Researcher: The target is a bacterial DUF4178 domain-containing protein.

Target sequence: MKITRSFGEYFKYSLHDAKVQKIEYTDGNLIFTLDYIFSYDNGDEQTHKAKIVFEKCDIDDLEIFVFDSTILDTFTGKRIELPQYKQEYSESEFEVITETYNWGRAVLKGWLWTEGNPVHCIMNIYFTGDMVYVIE

Starting binder: GYQVKLVDFEFAGKTFQVYLEKDEETDEITLQLLVEDDGEISYDEAEGDDDFVYQSKDVGVFINYDEDLNIDINARDKKTGEELKIKLRN

Here is the predicted structure of the unmutated complex.
């Protein structure tokens, strides 16, 4: 089942606590494979196996910030490109805590789970097409 | 640029602060949302006169504004279904 996200009103599907297990890019589509996502209907929580597709995404505009460095006791983020993310974090899952959307921009913030302590991670996604939920 | 706090409020156990910034050289408007939850602070911003959506585990916040800065803020507690609506008119 495919559902296009609306942005002008409440949308019952939520990415909180979902873990992004795989990120792919093909034909202008940025594709997230998640373990499951939540939906809420009158307070009732349900889980769904899902993929998220950001259509017409310019991969050069994808920003992945990983906050795994410390400079002078200050936690510091660095930007990495998708190939580096896939190479360095192939065994990791990105747990989404918050999601923000504005005018073809999605900001996902959360925890990148590694073998050590989890690391703060922010993904800024710019897309000119739809945000599509592929739900099983 | 020029920044003003439009509103702050508590909802679903979290503190929200909404700011508007205008760049005096470009006339570009930036809407800014700061969320405090259990000592953790999140900050996000949106440019233009379009919809802004924030979601976390317990809450969704929707901010709609137009070119005349008529601003509707709608928050929904996902667990209870409780809603908060704020309308700011210029």
């Amino acid at each position: 089942m495919k559902i296009t996200r609306s942005f002008g009103e409440y949308f019952k599907y939520s990415l909180h606590d979902a873990k992004v297990q795989k990120i792919e890019y093909t034909d202008g589509n940025l594709i997230f494979t998640l373990d499951y996502i939540f939906s809420y209907d009158n307070g009732d929580e349900q889980t769904h196996k899902a993929k998220i597709v950001f259509e017409k995404c310019d991969i050069d505009d994808l920003e992945i910030f990983v906050f795994d460095s410390t400079i002078l006791d200050t936690f510091t983020g660095k930007r990495i490109e998708l190939p580096q993310y896939k190479q360095e974090y192939s065994e990791s899952e990105f747990e989404v805590i918050t999601e923000t959307y504005n005018w073809g921009r999605a900001v996902l913030k959360g925890w990148l789970w590694t073998e050590g302590n989890p690391v703060h991670c922010i993904m800024n996604i710019y897309f000119t097409g739809d945000m599509v939920y592929v739900i099983e | 640029g020029y920044q003003v706090k439009l509103v702050d409020f508590e909802f679903a156990g979290k503190t929200f602060q909404v700011y508007l910034e205008k760049d005096e050289e470009t006339d570009e408007i930036t809407l800014q949302l700061l969320v405090e939850d259990d000592g953790e602070i999140s900050y996000d911003e949106a440019e233009g006169d379009d919809d802004f959506v924030y979601q976390s585990k317990d809450v969704g916040v929707f901010i709609n504004y137009d070119e005349d800065l008529n601003i509707d803020i709608n928050a929904r507690d996902k667990k209870t279904g409780e809603e908060l609506k704020i309308k700011l008119r210029n």

Modeller: All structures and binding effects discussed here are computed predictions, not measurements.

Researcher: Does the E40A, Q55V variant weaken or strengthen association with the target?

Modeller: It is predicted to weaken it. Binder Gln55 pairs backbone to backbone with target Glu99 and rests against it, while binder Glu40 has no steady contact. The variant cannot be placed reliably on the target, and neither swap can be blamed alone.

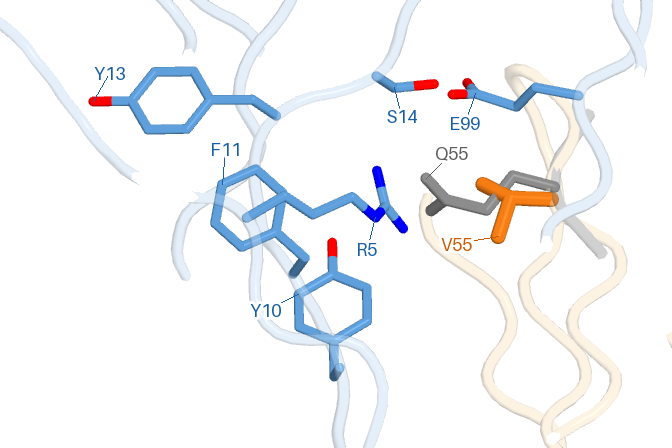
Q55V overlaid on the earlier pose, with the old side chain gray, the new one orange, and target Arg5, Tyr10, Phe11, Tyr13, Ser14 and Glu99 blue. These views use one predicted model apiece and draw its polar contacts as dashes; only those that persist from model to model count as bonds in the text.

Researcher: Is K78W predicted to be the better binder?

Modeller: No, predicted worse. In a binder loop, Lys78 hydrogen-bonds to target Ser14 and lies against Tyr40. Tryptophan leaves the pose uncertain; its rigid ring may not fit where the flexible lysine does.

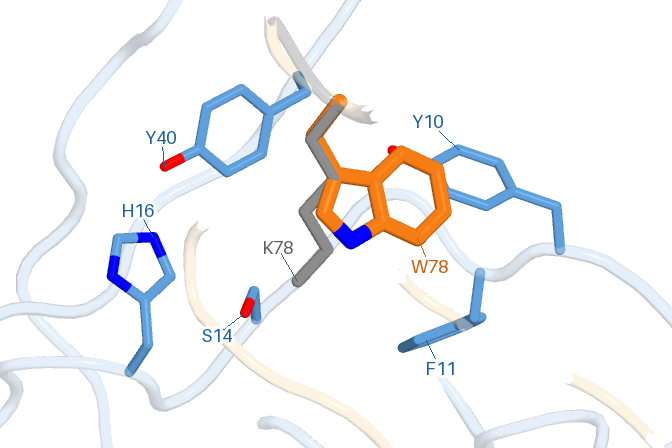
K78W overlaid on the earlier pose, near target Ser14, His16 and Tyr40.

Researcher: Should I prioritize D51P?

Modeller: Yes, predicted binding rises. This binder loop position keeps its backbone hydrogen bond to target Asn102, and proline adds packing against target Phe7. Binder Gln55 also gains a hydrogen bond to the target's Tyr13 backbone. Proline may both supply a nonpolar surface and steady the loop. This variant becomes the template, the design that further swaps build on and are compared with.

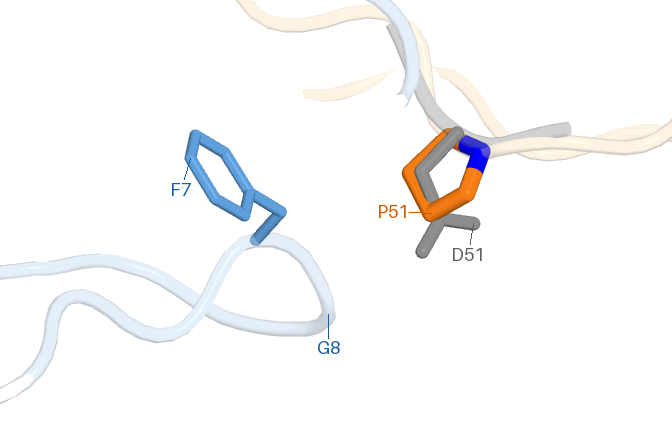
D51P beside target Phe7 and Gly8.

Researcher: Does Q55N weaken or strengthen association?

Modeller: It weakens it greatly in the prediction, leaving no dependable pose. Binder Gln55 hydrogen-bonds to target Glu99 and the Tyr13 backbone, and touches target Ser14. Asparagine keeps the amide but is a carbon shorter, probably too short to reach these partners.

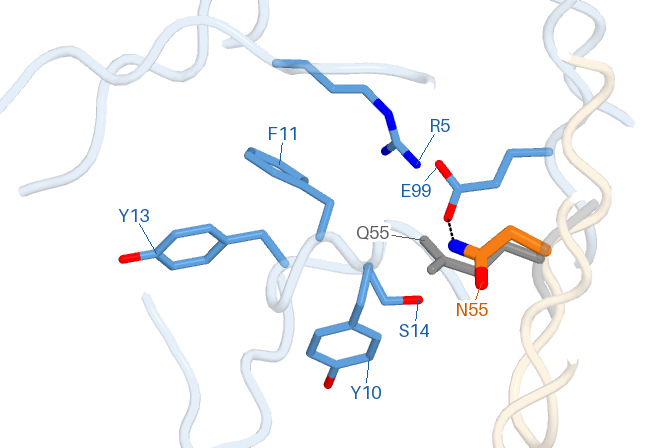
Q55N among target Tyr13, Ser14 and Glu99.

Researcher: Is E45Q together with Q55N a better binder?

Modeller: No, predicted far worse, again without a reliable pose. Binder Glu45 only grazes target Arg105 in the template, and removing its charge does not make up for shortening binder Gln55.

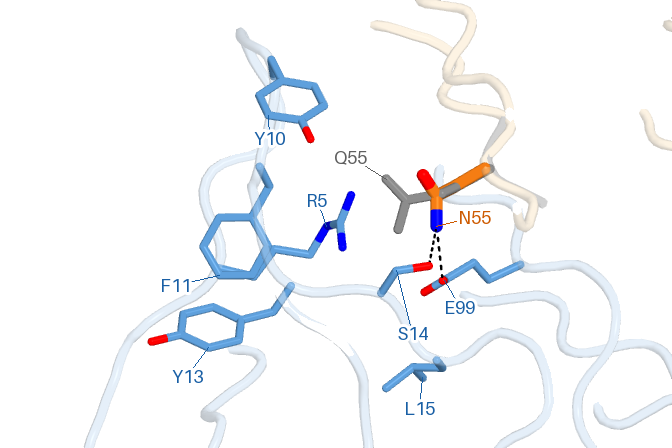
Q55N with target Tyr13, Ser14, Leu15 and Glu99.

Researcher: Should G60Q be a priority to make?

Modeller: Yes, modelled binding improves. Gly60, in a binder strand, has no lasting target contact. Glutamine reaches across to lie against target Tyr10 and hydrogen-bond to the Phe11 backbone, which plausibly explains the gain. G60Q joins the template.

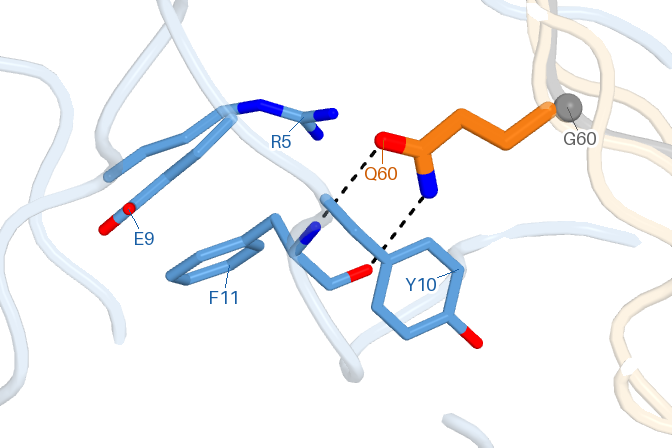
G60Q near target Arg5, Glu9, Tyr10 and Phe11.

Researcher: Does F62P loosen or tighten association?

Modeller: Neither, by the prediction, so the template stands. Binder Phe62 rests on target Glu9 and Tyr10. Proline sits against target Gly8 and Glu9 instead, and binder Tyr54 picks up target Thr100. An aromatic ring seems dispensable here.

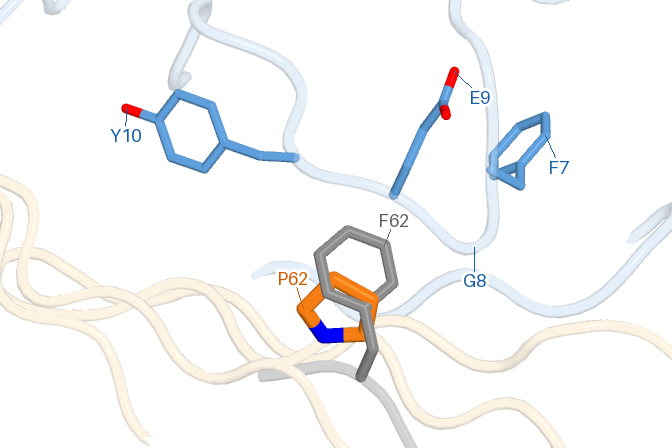
F62P beside target Phe7, Gly8, Glu9 and Tyr10.

Researcher: Is the S56D, F62I variant the better binder?

Modeller: Yes, predicted far better, and both swaps enter the template. Binder Ile62 packs against target Gly8 and Glu9, while binder Asp56, like the serine before it, only brushes the target. Elsewhere, binder Glu47 gains a salt bridge to target Arg105, and binder Gly48 a backbone hydrogen bond to target Asn102, as binder Ala46 and Asp50 lose their packing. Branched isoleucine suits a strand, but the credit cannot be assigned to either swap.

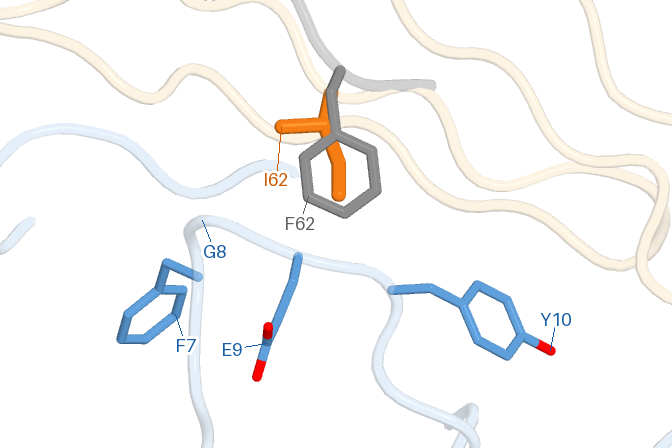
F62I beside target Phe7, Gly8, Glu9 and Tyr10.

Researcher: Should I prioritize Y43D with E47L?

Modeller: No, expected binding falls sharply. Binder position 43 loses its backbone hydrogen bond to target Lys109. Binder Leu47 keeps the backbone bond to target Asn102 but gives up glutamate's contacts with Trp103 and Arg105, and neighboring binder residues lose backbone bonds too. Either swap could be unsettling this stretch.

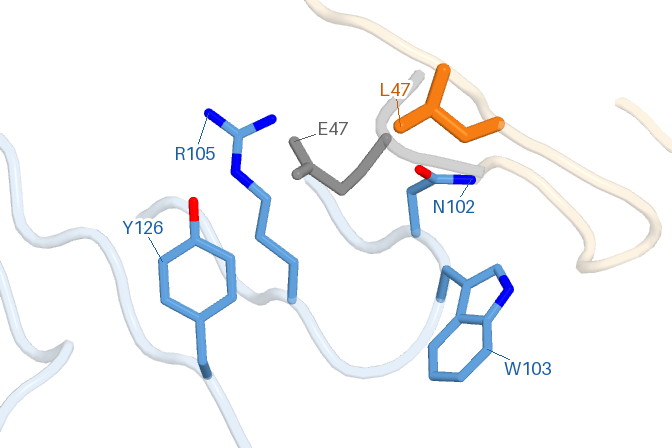
E47L with target Asn102, Trp103, Arg105 and Tyr126.

Researcher: Does E47D with G48D weaken or strengthen association?

Modeller: It is predicted to weaken it greatly. Both binder positions lose their backbone bonds to target Asn102, and the salt bridge to target Arg105 goes, though binder Asp47 still touches target Trp103. Binder Tyr43 and Asp44 lose their bonds to target Lys109, suggesting that a changed loop disturbs the preceding strand.

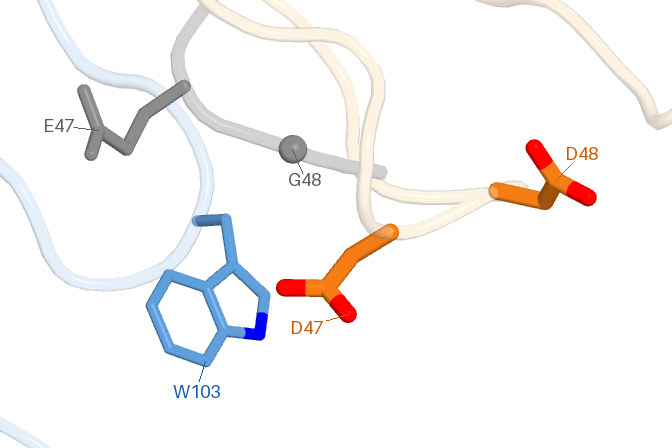
E47D and G48D near target Trp103, with the old binder overlaid on the new pose.

Researcher: Is Y43W with R76D predicted to bind better?

Modeller: No, predicted far worse. Binder Trp43 keeps the backbone bond to target Lys109, and binder Asp76 still touches target Tyr10, so the local contacts do not explain it. Farther off, binder Glu47 loses target Arg105 and binder Gly48 loses target Asn102. Added bulk or reversed charge could be responsible.

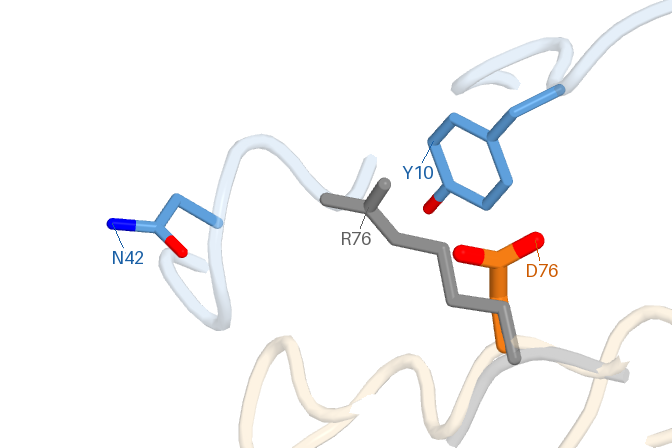
R76D near target Tyr10 and Asn42.

Researcher: Does P51L deserve priority?

Modeller: No, predicted binding falls. Leucine keeps proline's contacts with target Phe7, Gly8 and Asn102. However, binder Asp44 loses its hydrogen bond to target Thr100, and binder Glu47 its salt bridge. Proline's backbone restraint may therefore matter beyond its nonpolar surface.

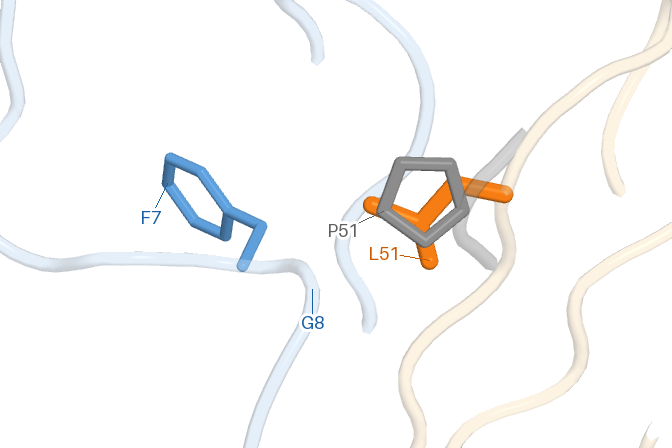
P51L beside target Phe7 and Gly8.

Researcher: Does E45K weaken or strengthen association?

Modeller: Neither, as modelled, and it is not kept. Binder Glu45 has a backbone hydrogen bond to target Arg105, which lysine only grazes. Tolerance of a reversed charge suggests that this side chain contributes little.

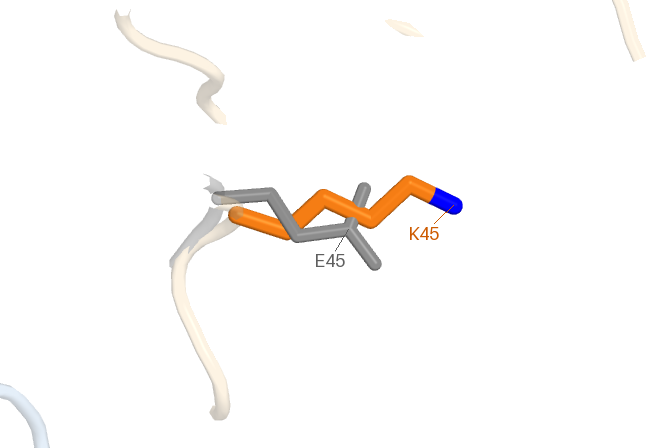
E45K, with no target residue close enough to be drawn.

Researcher: Is D44E the better binder?

Modeller: No, predicted worse. Binder Glu44 keeps the hydrogen bond to target Thr100 and the salt bridge to Lys109, but no longer packs against Thr100. Binder Glu47 and Gly48 also let go of target Arg105 and Asn102, respectively. The extra carbon may nudge the strand and loop out of position.

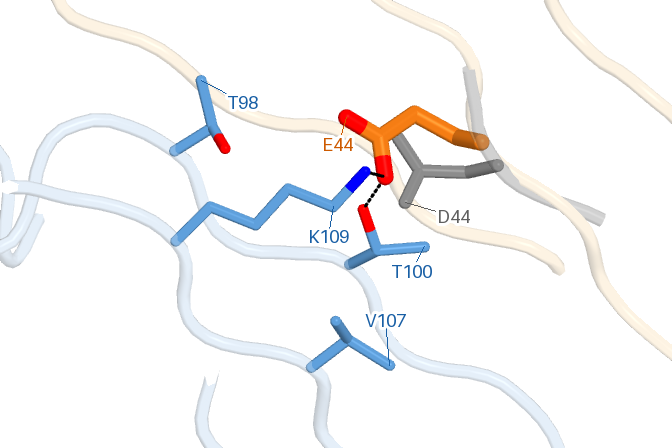
D44E with target Thr98, Thr100, Val107 and Lys109.

Researcher: Should I prioritize V53H with K78L?

Modeller: No, computed binding drops steeply. Binder His53 keeps valine's backbone pairing with target Tyr101, but trades packing against Phe7 for a hydrogen bond to target Arg5. Binder Leu78 touches target Tyr10 and Tyr40 but lacks lysine's bond to Ser14. Either trade may be costly.

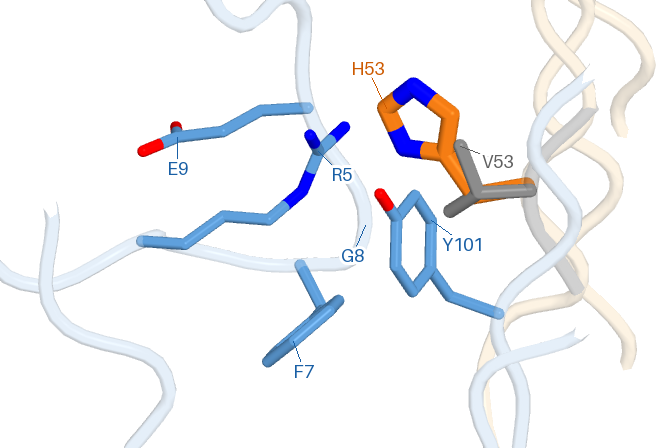
V53H among target Arg5, Phe7 and Tyr101.

Researcher: Does E47D alone weaken or strengthen association?

Modeller: Neither; predicted binding is about the same, and the template keeps Glu47. The shorter aspartate just brushes target Asn102 and loses the contacts with Trp103 and Arg105. So losing that salt bridge is probably not enough to explain the earlier declines.

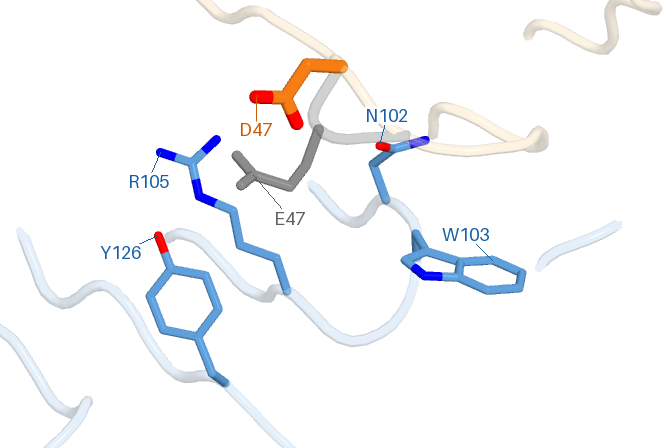
E47D with target Asn102, Trp103, Arg105 and Tyr126.

Researcher: Is E47D combined with Q60E a better binder?

Modeller: No, predicted far worse. Binder Glu60 keeps glutamine's contacts and even adds a salt bridge to target Arg5, but binder Asp47 hardly meets the target, and binder Gly48 and Asp49 lose their bonds to target Asn102. Since E47D alone is tolerated, Q60E or the combination is the likely cause, though the contacts at position 60 do not show why.

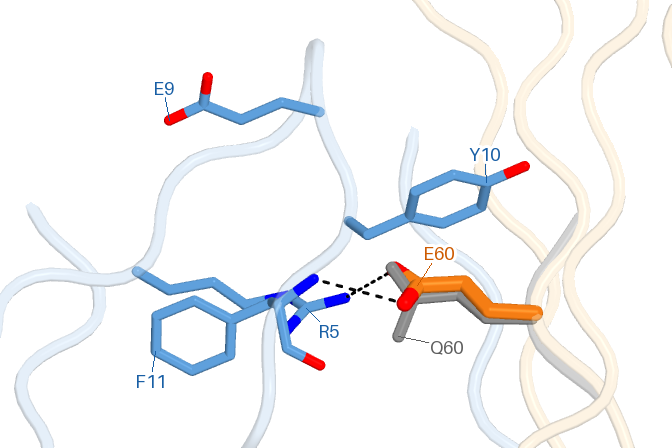
Q60E near target Arg5, Glu9, Tyr10 and Phe11.

Researcher: Should I favor E40D with D49P?

Modeller: There is no particular reason to; predicted binding is about unchanged, and the template stays. Binder position 40 still has no steady contact. Binder Pro49 preserves aspartate's backbone bond to target Asn102 and its packing against Trp103, neither of which needs a charge.

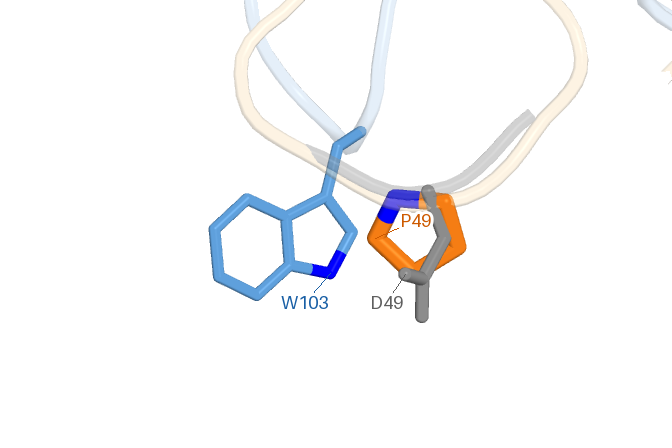
D49P beside target Trp103.

Researcher: Does G48H weaken or strengthen association?

Modeller: It is predicted to weaken it. Binder His48 keeps the backbone bond to target Asn102 and adds packing against Trp103. But binder Asp49 loses that tryptophan, and binder Phe52 and Tyr65 lose target Asn102. Glycine may allow a loop shape that side chains hinder, which also fits the variant containing G48D.

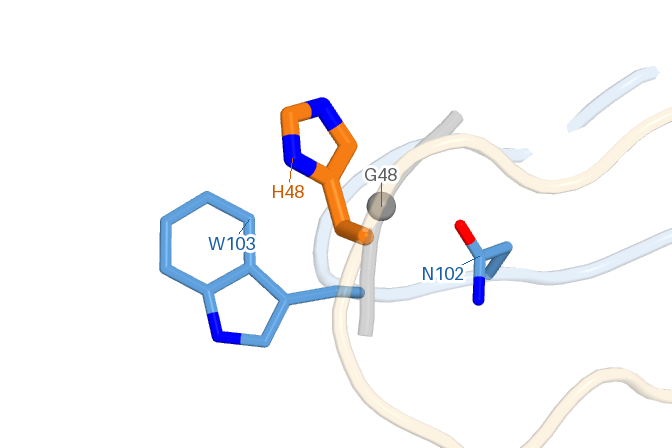
G48H near target Asn102 and Trp103.

Researcher: Which design is best overall?

Modeller: The template carrying D51P, S56D, G60Q and F62I. It is predicted to bind far better than the start, with a confidently modelled interface.

Final binder: GYQVKLVDFEFAGKTFQVYLEKDEETDEITLQLLVEDDGEISYDEAEGDDPFVYQDKDVQVIINYDEDLNIDINARDKKTGEELKIKLRN

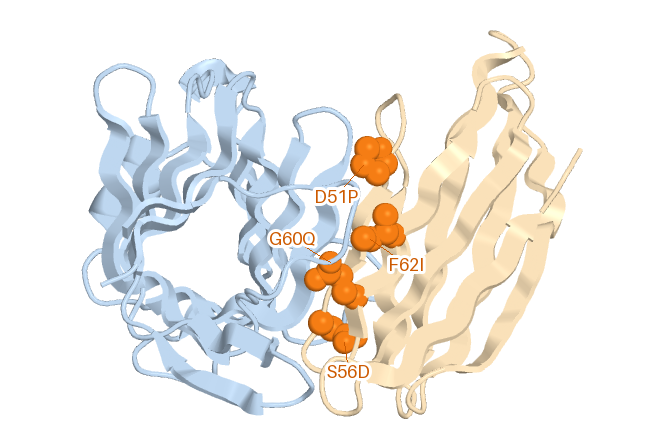
The final complex, with the target pale blue, the binder pale orange and the side chains that differ from the start as orange spheres.

Researcher: What does this target want from a binder?

Modeller: The predictions favor a binder strand that pairs with target Glu99 and Tyr101 through binder Gln55 and Val53, with glutamine's full length to reach target Tyr13 and Ser14. At binder position 44 they favor a short acid facing target Thr100 and Lys109.

Along the target loop from Phe7 to Phe11, they favor a rigid proline at binder position 51 and a neutral amide at 60, plus Ile62 in company with Asp56. Binder position 48 fares best as glycine beside target Asn102, and 78 as lysine, which can both pack and hydrogen-bond.

Binder positions 40, 45 and 49 tolerate some change, as does 47 when shortened alone. The predictions argue against shortening binder Gln55, lengthening Asp44, replacing Pro51 or adding rings at 48 or 78. They also caution against judging a swap by the contact it adds, since others may be lost elsewhere.